The target is a helix-turn-helix protein from Actinomycetes: MGWRSSDARRLGKTLRELRNDRGMSQEDLAHASGLTKNQMSLLERGRGSGPIATAGASNPRMETLAGIADALGMSMSELLAKADL

The starting design is a 72-residue minibinder: DAAEVKALGFTEAEIKAEMRVFDALLFEKGVPFPGVKNPADYTFAEIMRAFLRNFYERVKKGLKPLTEIANQ

The predicted pose of the binder on its target:
């Protein structure tokens, strides 16, 4: 069980759901997490940054995920469990 | 790797449960694991790889799964 495109998309879907539950816009979560709006959009779609031909699936650093979890008021393990990861 | 852990008789659900305990110990409790340095700097793919290595080594040595330890 490696890191797959489907895993990245599932994480992104979960992030969207969790922020919506909290009444946050994509920009709100990005700013609270230290990301740009575009970086957050890519994460929610499961995409890496860069040209589409070379970007591949999102693969964030754990520091980034921790910052997002913190912005959502969750532990990282709670966030990952919600994403079935 | 994941194929090797599954060959030892673990389901994907069991492996995911084990990874969640590993992640909690590593990031929430600050428990060190051999070969894992500065875990916040790892990508998620790298953490999954480190987890699978640790889980495989524990099973190979006959150690209890982390899920059993966490449930004590």
């Amino acid at each position: 069980m490696g890191w797959r495109s489907s895993d990245a998309r599932r994480l992104g879907k979960t992030l969207r759901e969790l922020r919506n539950d909290r009444g946050m816009s994509q920009e709100d979560l990005a700013h609270a997490s230290g990301l740009t709006k575009n970086q957050m959009s890519l994460l929610e779609r499961g995409r890496g940054s860069g040209p589409i031909a070379t970007a591949g699936a999102s693969n964030p650093r754990m520091e980034t995920l921790a910052g997002i979890a913190d912005a959502l008021g969750m532990s990282m393990s709670e966030l990952l469990a919600k994403a079935d990861l | 790797d994941a194929a090797e852990v599954k060959a030892l008789g673990f389901t994907e659900a069991e492996i995911k449960a084990e990874m969640r305990v590993f992640d909690a110990l590593l990031f929430e409790k600050g428990v060190p694991f051999p070969g894992v340095k500065n875990p916040a700097d790892y990508t998620f793919a790298e953490i999954m790889r480190a987890f699978l290595r640790n889980f495989y080594e524990r099973v190979k040595k006959g150690l209890k799964p982390l899920t059993e330890i966490a449930n004590q």

The site combines a nonpolar helical surface of the target (Met62, Leu65, Met76, Leu80) with its Asn59–Arg61 loop and both chain ends. The binder covers it mainly with helices 2 and 3 and the loop between them. All structures, and the direction of every change in binding, come from computation and have not been checked by experiment.

The first variant changes Ala2 to Ser in helix 1 and Tyr42 to Ile in the loop, and is a poorer predicted binder than the start. Ala2 originally touches target Met1, and Tyr42 forms a backbone hydrogen bond with target Met62. The variant cannot be placed reliably, so the cause is unresolved.

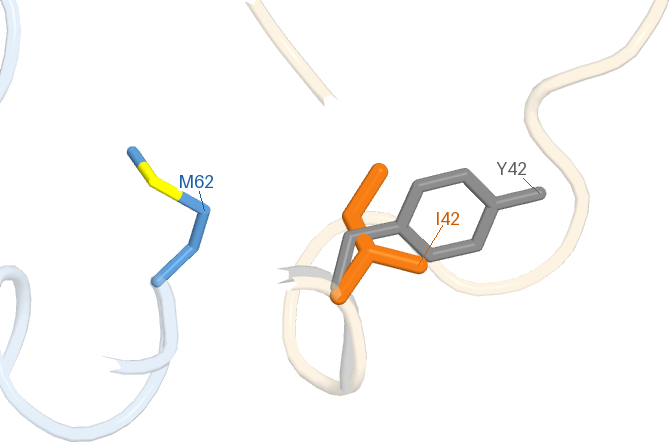
Binder Tyr42 to Ile beside target Met62, with the old side chain gray, the new one orange and the target's residues blue. The close-ups each come from a single predicted structure, whose polar contacts are dashed; the discussion ignores those that don't recur across predictions.

Changing Arg20 to Phe in helix 2 and Tyr42 to Trp is disfavored by the calculation. Phenylalanine cannot reproduce the arginine's salt bridge to target Asp84 or its hydrogen bond to the Leu85 backbone. However, the modelled complex is uncertain, and either replacement could be responsible.

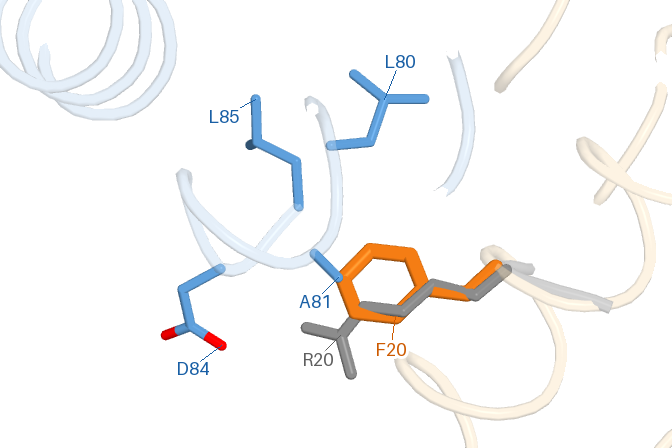
Binder Arg20 to Phe, laid onto the earlier pose, near target Leu80, Ala81, Asp84 and Leu85.

Asp41 to Pro, in the loop, leaves computed binding about the same. It removes a negative charge near target Glu63 and leaves a glancing contact with Arg61, which suggests that the repulsion costs little.

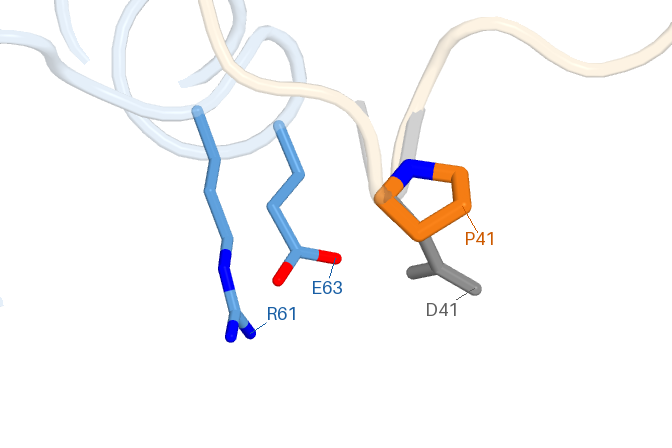
Binder Asp41 to Pro beside target Arg61 and Glu63.

Arg20 to Pro with Asp23 to Asn, both in helix 2, is also neutral in the calculation. The salt bridge to target Asp84 disappears, while binder Asn23 and Met19 settle against target Leu80 and Leu85, respectively. The added packing may offset the lost polar contacts.

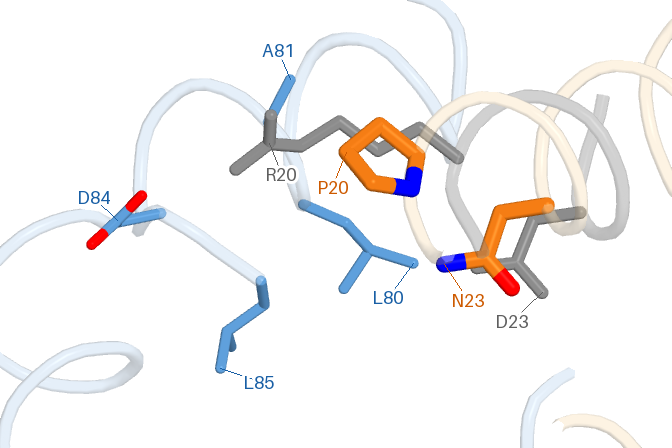
Binder Arg20 to Pro and Asp23 to Asn near target Leu80, Ala81, Asp84 and Leu85.

Ala40 to Tyr, in the loop, is predicted to improve binding. The backbone hydrogen bond to target Glu63 persists, and the ring now lies against Glu63 and Ala66, probably covering helix surface that alanine cannot reach. This variant succeeds the start as the best design so far.

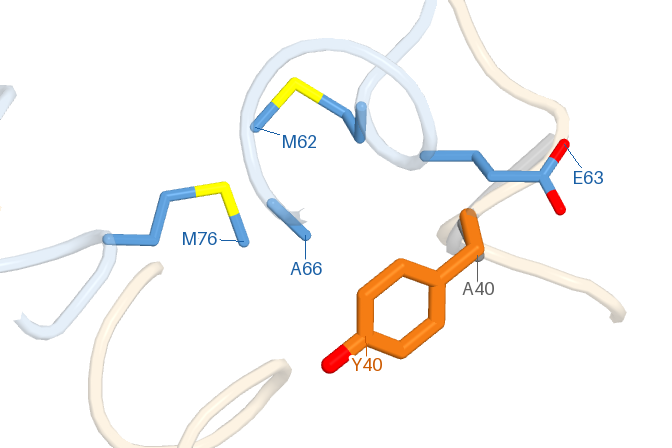
Binder Ala40 to Tyr with target Met62, Glu63, Ala66 and Met76.

The next variant combines Ala24 to Ser and Glu28 to Asp in helix 2 with Met48 to Val in helix 3, and computed binding holds steady. Asp28 still hydrogen-bonds to target Ser77, while the shorter Val48 keeps target Met1 but loses Gly2 and Trp3. Hydrogen bonds to target Asn59 also vanish, and the contacts do not explain why these losses are tolerated.

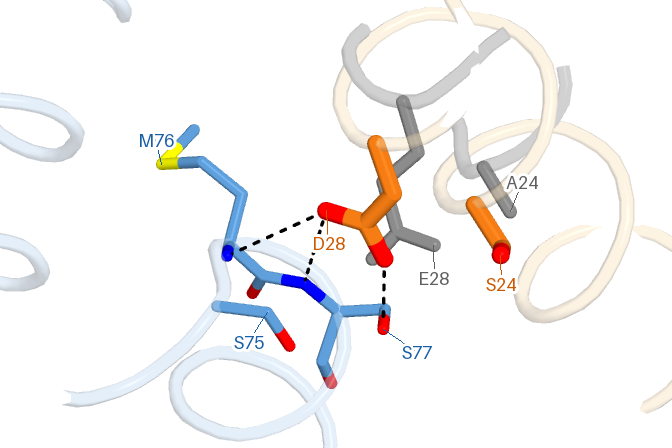
Binder Glu28 to Asp and Ala24 to Ser beside target Ser75, Met76 and Ser77.

Ala2 to Tyr, Asp41 to Gln and Ile47 to Tyr together make no appreciable predicted difference. Position 2 leaves target Met1, and Tyr47 in helix 3 meets target Met62 as isoleucine does. Gln41 gives up both a salt bridge with target Arg61 and a repulsion from Glu63, effects that may cancel.

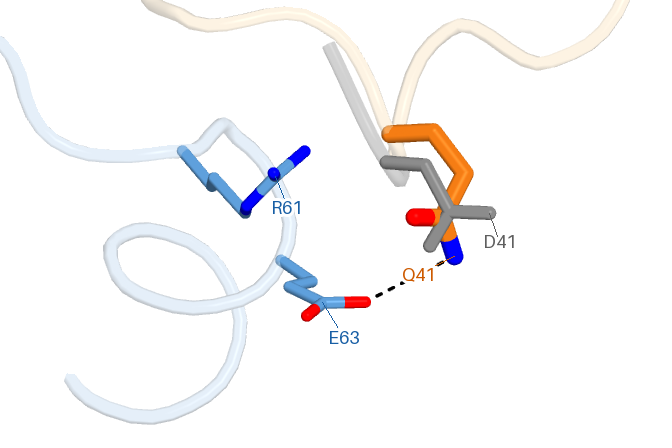
Binder Asp41 to Gln with target Arg61 and Glu63.

With Glu12 to Asp, Arg20 to Met and Phe44 to Glu, computed binding goes down sharply, and no dependable arrangement of the complex emerges. Beforehand, Glu12 touches target Met1, Arg20 pairs with target Asp84, and Phe44 of helix 3 sits among target Trp3, Met62, Leu80 and Leu85. A charge in that nonpolar pocket is a plausible cause, although it is not tested alone.

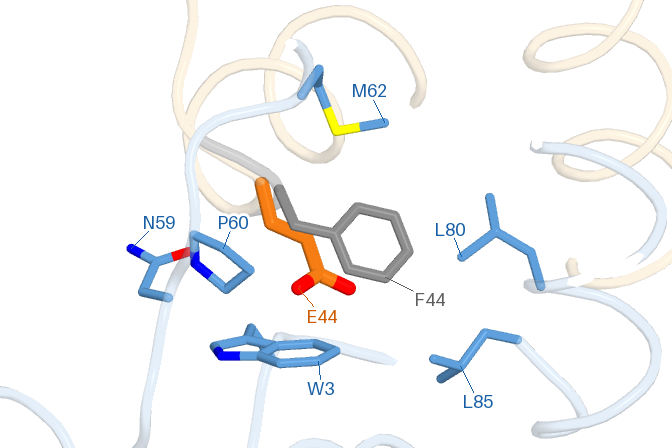
Binder Phe44 to Glu, laid onto the earlier pose, among target Trp3, Met62, Leu80 and Leu85.

Asp23 to Ile with Thr43 to Gln gives a far better predicted binder. Where aspartate only grazes target Leu80, Ile23 rests against both Met76 and Leu80, matching a nonpolar side chain to a nonpolar surface. In the loop, Gln43 hydrogen-bonds to the backbone of target Asn59, a residue that threonine also engages, and binder Lys16 gains contacts with target Asp84 and Leu85. The credit cannot be divided, and both replacements are carried forward.

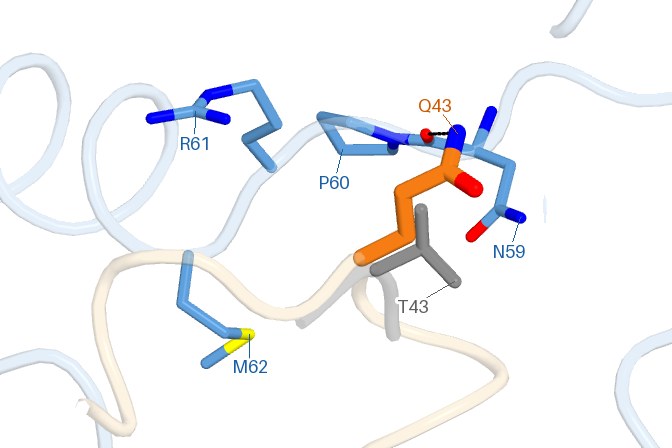
Binder Thr43 to Gln beside target Asn59, Pro60, Arg61 and Met62.

Glu4 to Gln, Ala24 to Asp and Phe44 to Val are jointly favored by the calculation. Position 4 makes no lasting target contact, and position 24 still only brushes target Ser77. Val44 loses target Leu65 and Leu80 but keeps Trp3, Met62 and its backbone hydrogen bonds, and both it and Gln43 now press against target Pro60. A closer fit to that loop may explain the gain, and all three replacements enter the best design so far.

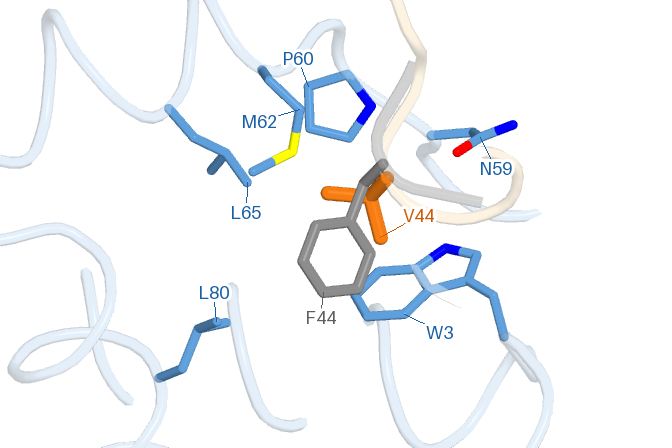
Binder Phe44 to Val with target Trp3, Asn59, Pro60, Met62, Leu65 and Leu80.

A variant with Glu28 to Asn, Val44 to Phe and Ala45 to Gln is less likely to bind, by the model. Phe44 regains target Leu65 and Leu80, and Gln45 adds packing with target Asn59. Meanwhile binder Asn28, Gln43 and Met48 loosen from target Ser75, Pro60 and Gly2, respectively. Extra bulk early in helix 3 may disturb the surrounding fit.

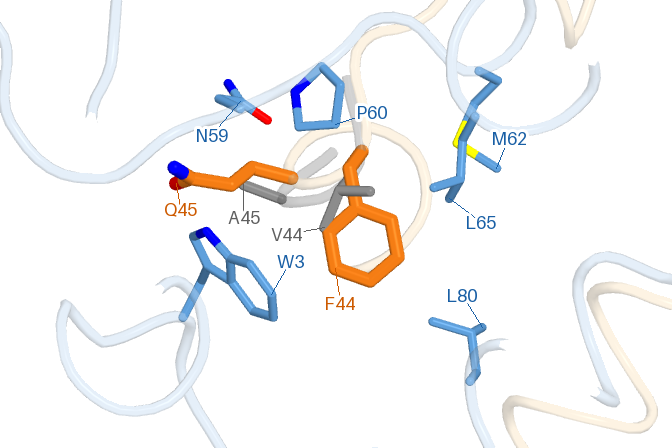
Binder Val44 to Phe and Ala45 to Gln near target Trp3, Asn59, Pro60, Met62, Leu65 and Leu80.

Gln43 to Pro has little effect on predicted binding. Its hydrogen bond to target Asn59 is lost and its packing fades, while binder Val44 picks up contact with Asn59. The glutamine side chain thus appears dispensable here, which points indirectly to Ile23 as the source of their earlier joint gain.

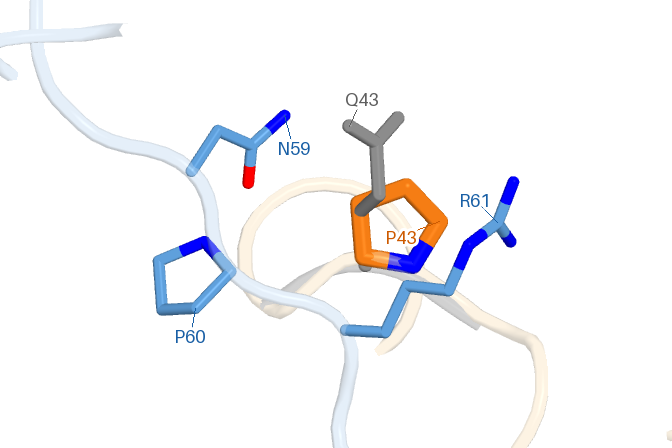
Binder Gln43 to Pro beside target Asn59, Pro60 and Arg61.

Glu28 to Ala with Asp41 to Tyr is neither favored nor disfavored by the calculation. Position 28 lets go of target Ser75, and Tyr41 lies against target Glu63 in place of a like charge. Either both effects are small or they balance.

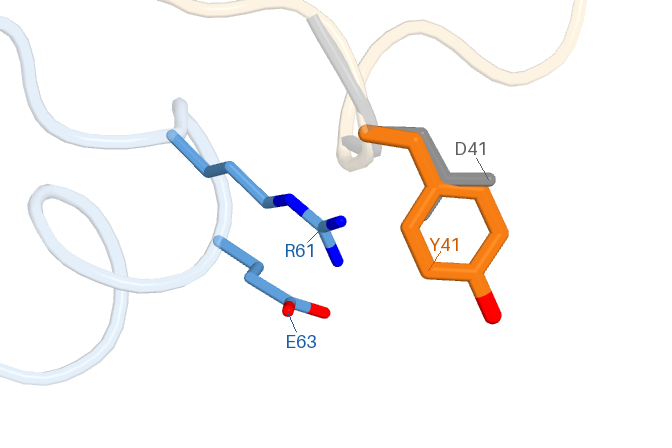
Binder Asp41 to Tyr with target Arg61 and Glu63.

Pairing Pro39 to Val with Asp41 to Tyr is predicted to impair binding severely. The binder shifts: Val39, unlike the proline, bonds to the backbone of target Met62, and Tyr41 enters the target pocket of Trp3, Met62, Leu80 and Leu85. Binder Tyr40 loses its hold on target Glu63 and Ala66. Since Tyr41 is tolerated in the preceding variant, Pro39 may help keep the loop in register.

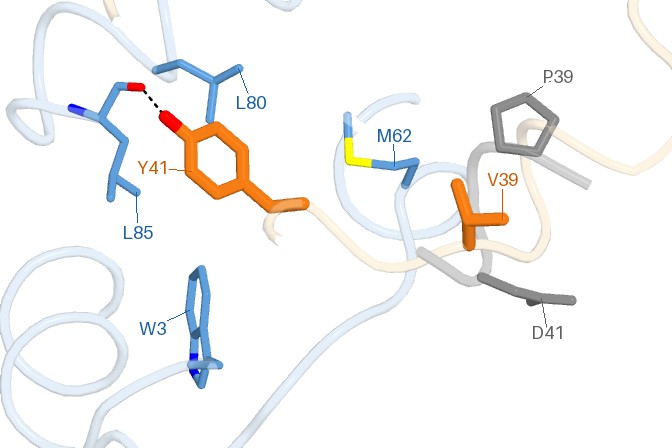
Binder Asp41 to Tyr and Pro39 to Val near target Trp3, Met62, Leu80 and Leu85, with the old binder laid onto the new pose.

Ala2 to Val with Ile23 to Leu yields a much poorer predicted binder. Position 2 retains target Met1. In the best design so far, Ile23 sits against target Met76 and Ser77, whereas Leu23 only skims Ser77 and Leu80, and binder Lys16 and Met48 also lose packing. Side-chain branching at position 23 probably matters, though a contribution from Val2 cannot be excluded.

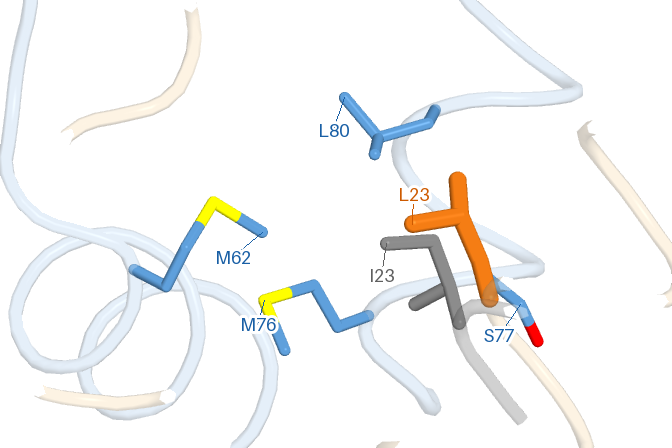
Binder Ile23 to Leu among target Met62, Met76, Ser77 and Leu80.

Met19 to Leu, in helix 2, leaves computed binding essentially unchanged. Faint contacts with target Leu80 and Leu85 give way to a firmer one with Leu80, apparently an even exchange, and the replacement is not kept.

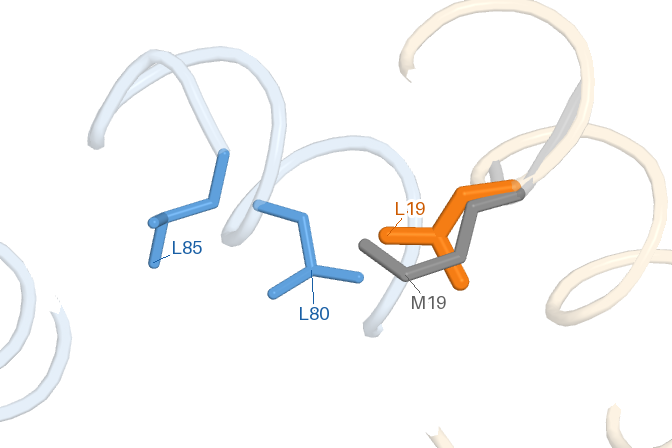
Binder Met19 to Leu beside target Leu80 and Leu85.

The best design overall carries Gln4, Ile23, Asp24, Tyr40, Gln43 and Val44. It is a far better predicted binder than the start, with a confidently modelled interface: DAAQVKALGFTEAEIKAEMRVFIDLLFEKGVPFPGVKNPYDYQVAEIMRAFLRNFYERVKKGLKPLTEIANQ

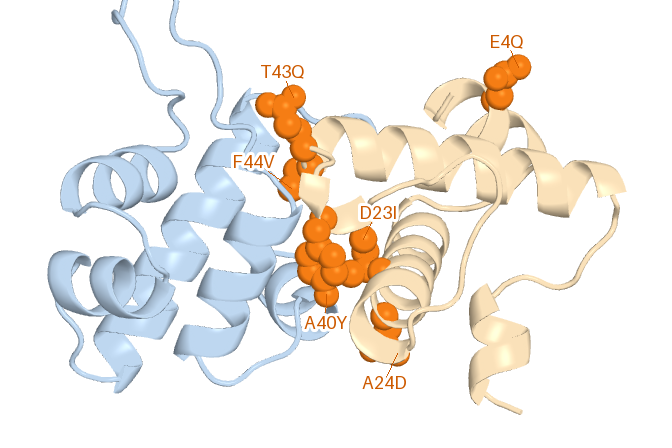
The final complex, with the target pale blue, the binder pale orange and side chains that differ from the start as orange spheres.

Against this target, the predictions favor a binder whose backbone at positions 40 to 45 hydrogen-bonds along target Asn59 to Glu63, with nonpolar packing around it. They favor tyrosine at 40 over target Glu63 and Ala66 and, on evidence from combined replacements, isoleucine at 23 against target Met76 and a compact nonpolar residue at 44 beside target Trp3, Pro60 and Met62. Binder Phe27 and Ile47 also cover target Met62, and Lys16 pairs with target Asp84, although Phe27 and Lys16 are never varied. Binder positions 19, 28, 41 and 43 tolerate some change. The replacements to avoid, each seen only alongside others, are a negative charge at 44, leucine at 23, and the loss of Pro39 or Tyr42.